# Nanobody variants against an actinomycete PadR regulator

The target was a PadR family transcriptional regulator from Actinomycetes.

Target sequence: MSQDIPVTGYAILGLLTFGDELTGYEIKQRADVTLRFYWVSPAMSQIYTELRRLADHGLVRADSRADGGRDVTTYAITAAGEDALRSWMDETPAGFPVLKHTVLLRLLVGHATEPQQSRRMLHDYLIELDQALHDLSEVRESLRGADGHGQPFRFPSLVADWGLDHFAAEARHARRALESLAETDSETDSETDSETGGGGGRAAE

Starting nanobody, numbered sequentially along the chain: QLQLVESGGGLVQAGGSMRLSCAASRNLKSAEMGWHRQAPGKQRELVAKILGDSTYYADSVKGRFTISRDNTKNTVYLQMNSLKVEDTAVYYCAAKLFFTTDYYWGQGTQVTVSS

All structures and effects on binding described here were predicted by a model, and none was measured in the laboratory.

## 1. T101E

With T101E in the binder's CDR3, the complex was predicted to form about as readily as with the starting design. The threonine had only grazed target Q29 and V33, and the glutamate brushed V33 alone. The position was probably too peripheral for the added charge to matter, and T101 stayed.

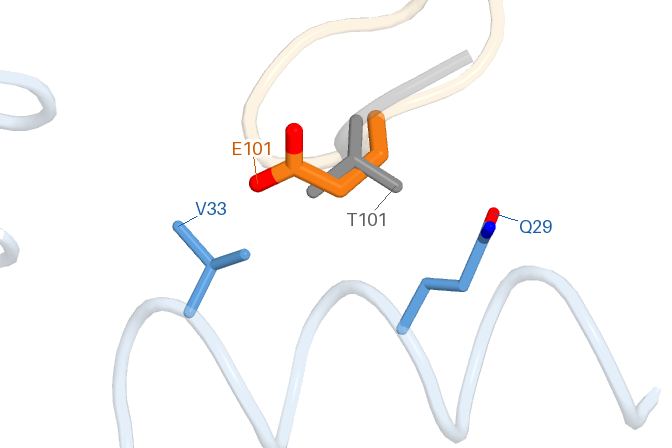
T101E near target Q29 and V33, with the old side chain in gray, the new one in orange and target residues in blue. Only one of the repeated predictions is pictured each time, with dashes for its possible hydrogen bonds; the text follows the consensus of the predictions, so the two can differ.

## 2. R26K

Once R26K was made in CDR1, the modelled interaction was undermined. The arginine had formed a salt bridge with target E26, hydrogen-bonded to the E21 backbone and rested against T74. The lysine variant could not be placed reliably, so I could only infer that a positive charge was not enough without arginine's reach and multiple hydrogen-bond donors.

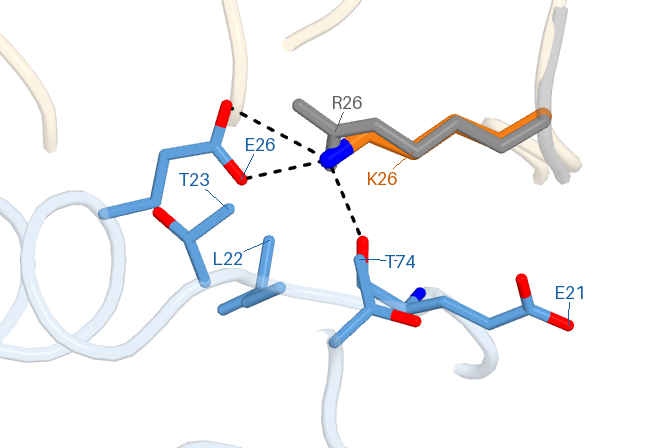
R26K with target E21, L22, T23, E26 and T74.

## 3. Y104N

Predicted affinity after Y104N in CDR3 stood roughly level with that of the starting design. The tyrosine's hydrogen bond to target E26 disappeared, and the shorter asparagine found no lasting partner. That bond was either dispensable or offset by new contacts elsewhere, such as binder L51 against target F153. The mutation was not kept.

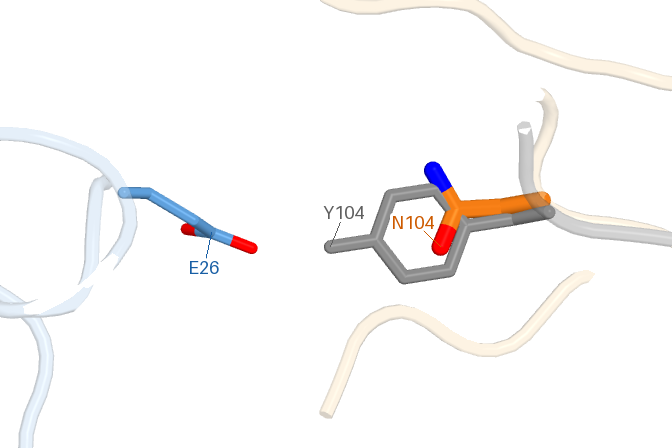
Y104N with target E26.

## 4. L28R

When the binder took on L28R in CDR1, the complex was predicted to form more readily. The leucine had scarcely reached target D20 and E21, whereas the arginine lay against D20 and L22 and formed a salt bridge with E26. A long cationic side chain plausibly suited this acidic patch well enough to outweigh the nearby positive charge of target R30 and the loss of some CDR3 contacts. This became the best design so far.

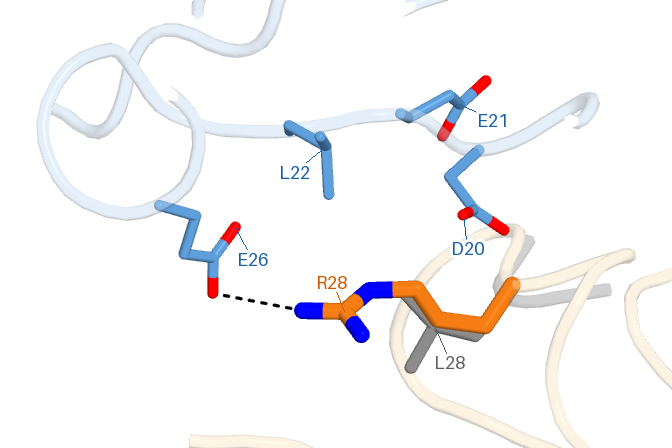
L28R with target D20, E21, L22 and E26.

## 5. L51I

Making L51I in CDR2 weakened the predicted interaction relative to the L28R design. The leucine had sat against target loop residues A146 and P152, but the isoleucine variant gave no trustworthy pose. Branching next to the backbone may have fitted poorly, though there were no contacts to confirm it.

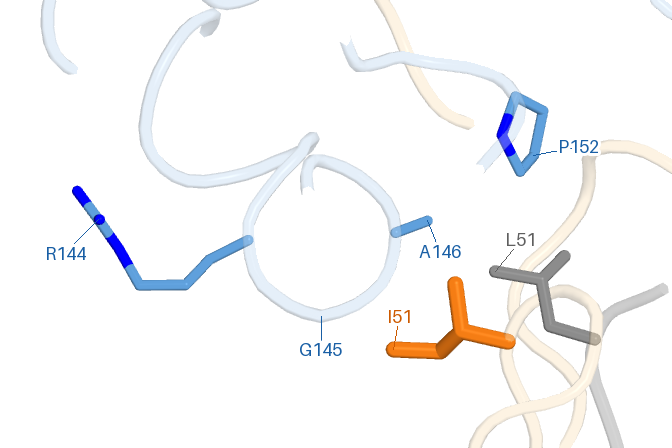
L51I with target R144, G145, A146 and P152.

## 6. S30L and F98S

Computed affinity after S30L in CDR1 and F98S in CDR3 fell below that of the best design so far. Binder S30 had hydrogen-bonded to target D20 through both backbone and side chain, while leucine only skimmed G19 and D20. Binder F98 had leaned on target L143, A146 and F153. Its replacement kept F153 and picked up hydrogen bonds to D20.

The binder also shifted, and its R26 and N27 lost hydrogen bonds to target E21. Disturbing CDR1's hold on this loop was a plausible cause, but neither mutation could be blamed separately.

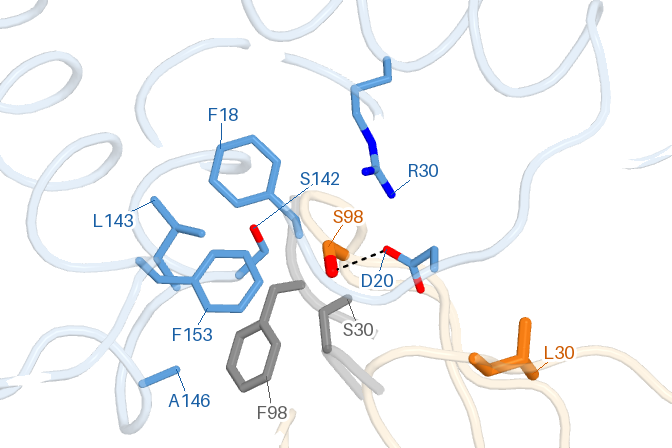
S30L and F98S with target D20, R30, L143, A146 and F153 among the residues drawn.

## 7. L51F and S54G

With L51F and S54G together in CDR2, the complex was expected to form less readily. Locally, little looked amiss: the phenylalanine kept target A146 and exchanged P152 for L143 and F153, and the glycine made a backbone hydrogen bond with G145 where serine had merely grazed Q151. However, binder R28 lost its packing against target D20 and L22, so the CDR2 gains may have come at CDR1's expense.

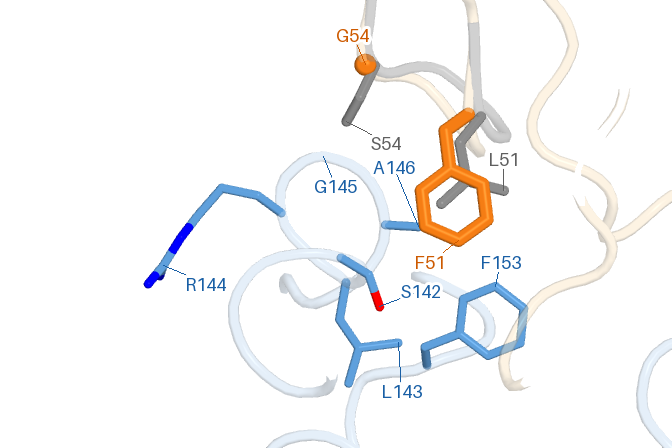
L51F and S54G near target L143, G145, A146 and F153, with the old binder laid onto the new pose.

## 8. S54H and T100L

Once S54H in CDR2 and T100L in CDR3 were made, the modelled interaction suffered. Both original residues had been marginal, the serine just reaching target Q151 and the threonine S142. Both replacements were bulkier, but without a dependable pose the loss remained unexplained.

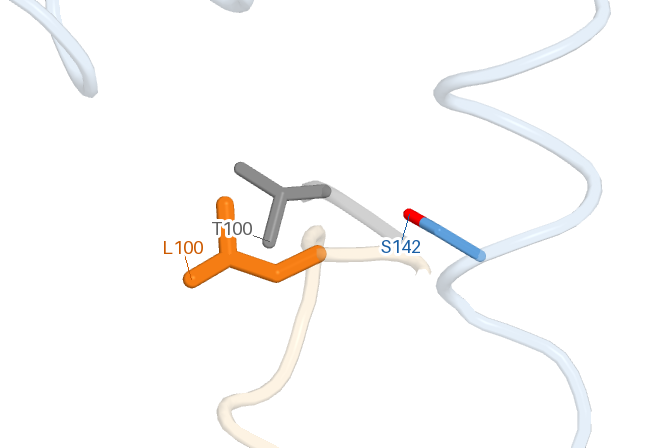
T100L beside target S142, with the variant laid onto the earlier design's pose.

## 9. N27R

Predicted affinity after N27R in CDR1 rose above that of the best design so far. The arginine preserved the asparagine's backbone hydrogen bonds and packing with target E21, and it also lay against G19 and hydrogen-bonded to its backbone. Binder K29 gained a backbone bond to G19 as well. This wider grip on the acidic loop apparently outweighed the proximity of target R61, and N27R was carried forward with L28R.

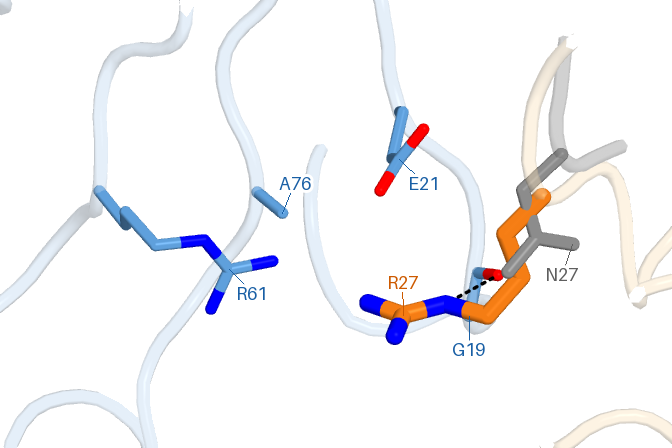
N27R with target G19, E21, R61 and A76.

## 10. L51I

When L51I was made in the design carrying N27R and L28R, the complex was predicted to form far less readily. Leucine had again been resting on target A146 and P152, and again the isoleucine variant could not be positioned with confidence. Because the two residues are isomers, the repeated loss pointed to shape rather than hydrophobicity.

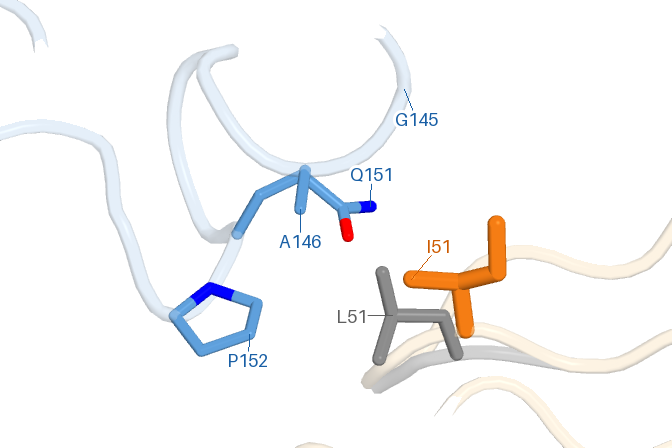
L51I near target G145, A146, Q151 and P152, with the variant laid onto the earlier design's pose.

## 11. L51Y

Introducing L51Y severely undermined the predicted interaction. The tyrosine retained target A146 and P152 and added F153, so its own contacts did not explain the drop. Elsewhere, binder K29 lost its backbone bond to target G19, and binder F99 traded target V139 for F18 and R30. As with phenylalanine, accommodating a ring here may have unsettled other parts of the interface.

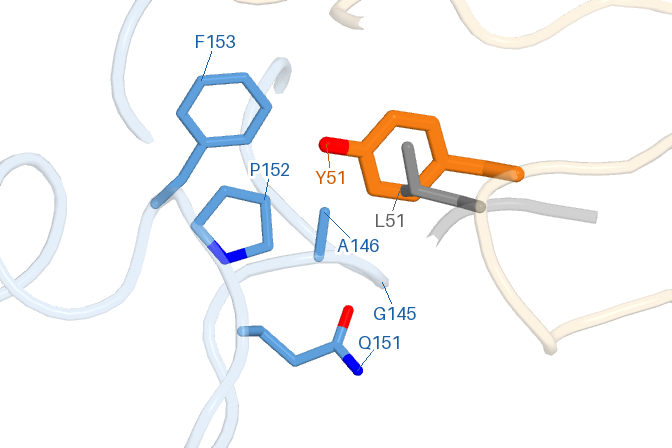
L51Y with target G145, A146, Q151, P152 and F153.

## 12. F99I

Modelled affinity after F99I in CDR3 stood below that of the best design so far. The phenylalanine had spanned a largely hydrophobic pocket formed by target V33, T34, V139, L143 and F153, with a backbone hydrogen bond to S142. Isoleucine kept only V33, and was presumably too short to bridge the helices lining the pocket.

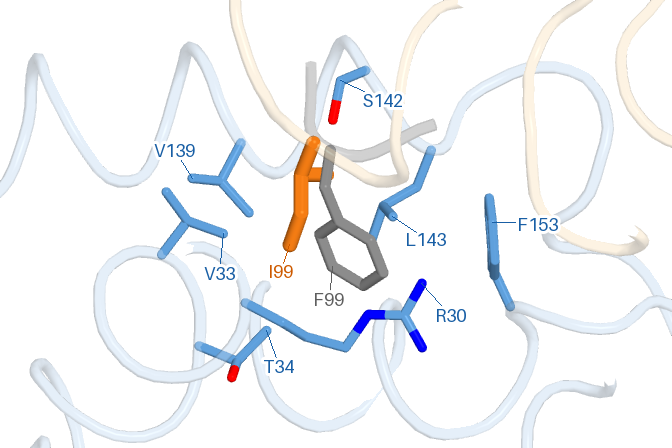
F99I with target R30, V33, T34, V139, S142, L143 and F153.

## 13. L51I and F98G

With L51I and F98G combined, the complex was predicted to form much less readily. The isoleucine met target G145 in place of A146 and P152. The glycine gave up the ring's packing on L143, A146 and F153, leaving only faint contact with S142 and F153, and CDR1 lost hydrogen bonds to target G19 and E21. L51I had already done harm alone, so this result said little about F98G.

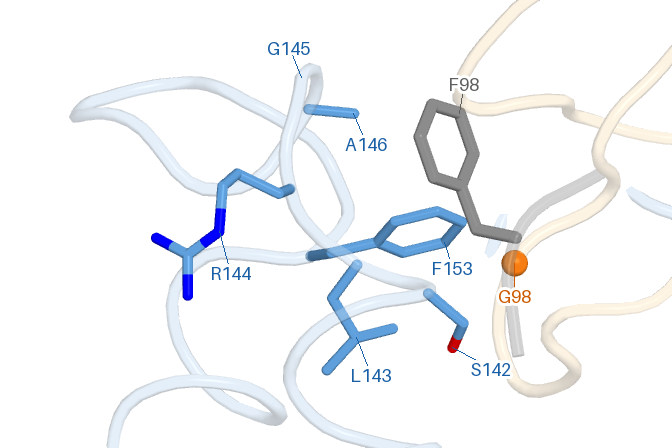
F98G with target S142, L143, R144, G145, A146 and F153.

## 14. R28I and F98G

Once R28I and F98G were made together, the predicted interaction was strengthened. Isoleucine surrendered the arginine's salt bridge to target E26 and its packing on D20 and L22, and only brushed G19 and D20. Glycine lost the aromatic packing, but its backbone hydrogen-bonded to target R30. Binder S30 also gained a bond to R30, and binder D53 gained one to target Q151.

Removing a bulky ring and a positive charge may have let the loops settle around target R30, although neither mutation was tested alone. Both joined N27R in the best design so far.

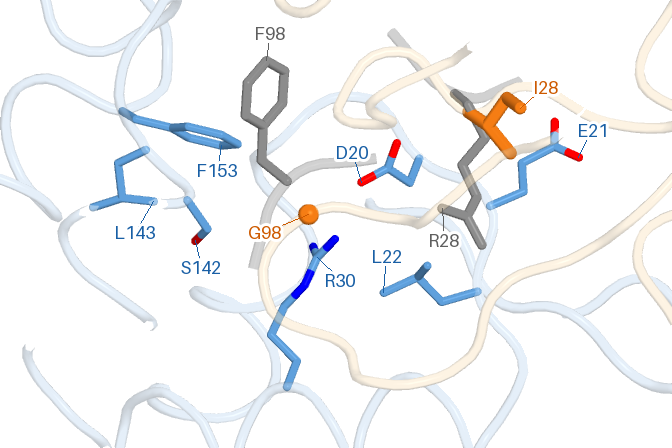
R28I and F98G with target D20, E21, L22, R30, S142, L143 and F153.

## 15. R26K

Computed affinity after R26K in this new background dropped below that of the best design so far. The lysine kept both the salt bridge to target E26 and the hydrogen bond to the E21 backbone, but lacked arginine's packing against E21 and T74. This suggested that the broad guanidinium group contributed surface contact as well as charge, consistent with trial 2.

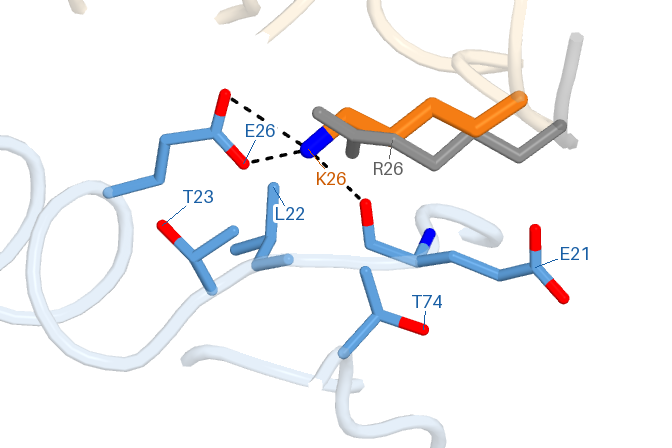
R26K with target E21, L22, T23, E26 and T74.

## 16. L51G

With L51G, the complex was expected to form less readily. Leucine had by now settled against target A146 and F153, whereas glycine hardly reached G145 and A146. Lost hydrophobic contact was the simplest reading, and L51 stayed.

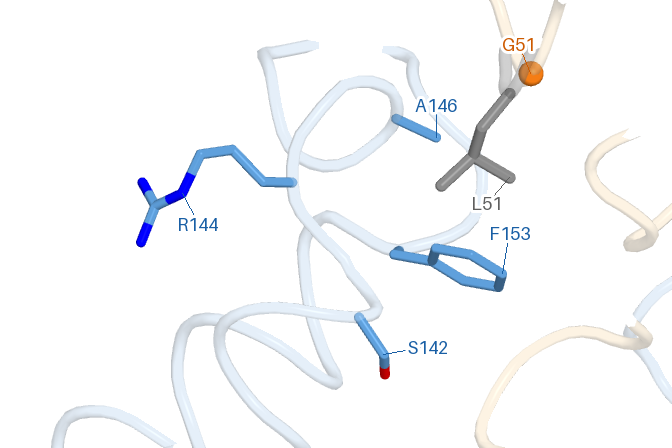
L51G with target S142, R144, A146 and F153.

## The final design and what the target wanted

The best design overall came from trial 14 and carried N27R, R28I and F98G. It was predicted to bind far better than the start, with moderate confidence in the modelled interface.

Final sequence: QLQLVESGGGLVQAGGSMRLSCAASRRIKSAEMGWHRQAPGKQRELVAKILGDSTYYADSVKGRFTISRDNTKNTVYLQMNSLKVEDTAVYYCAAKLGFTTDYYWGQGTQVTVSS

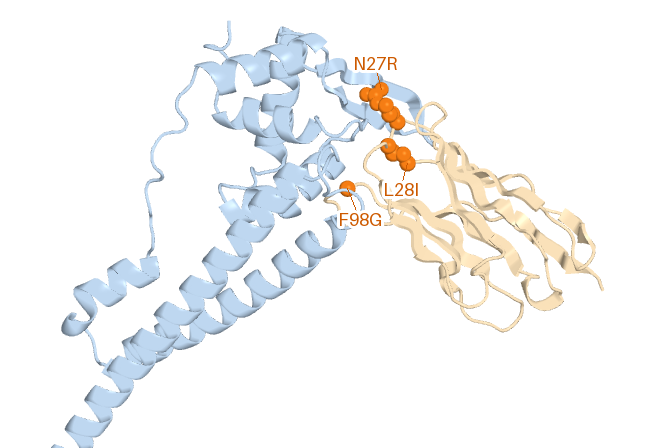
The final complex, with the target in pale blue, the binder in pale orange and side chains that differ from the start as orange spheres.

The predictions favored arginines at binder positions 26 and 27, gripping the target's acidic G19–E21 loop, with R26 also reaching target E26 and T74. They favored a large aromatic side chain at binder position 99, in the pocket around target V33, T34, L143 and F153, and leucine at position 51 against the target's A146 loop. Small, polar S30 on the binder linked target D20 and R30, although its replacement was tested only in a pair. Glycine at 98 was favored together with isoleucine at 28, while arginine at 28 had beaten leucine when F98 was present. Binder positions 101 and 104 each tolerated the one substitution tried.

The changes to avoid, by these predictions, were lysine at 26, isoleucine at 99, and a β-branched, aromatic or absent side chain at 51. Extra local contacts were no guarantee of better predicted binding, particularly when CDR1 lost part of its hold on the acidic loop.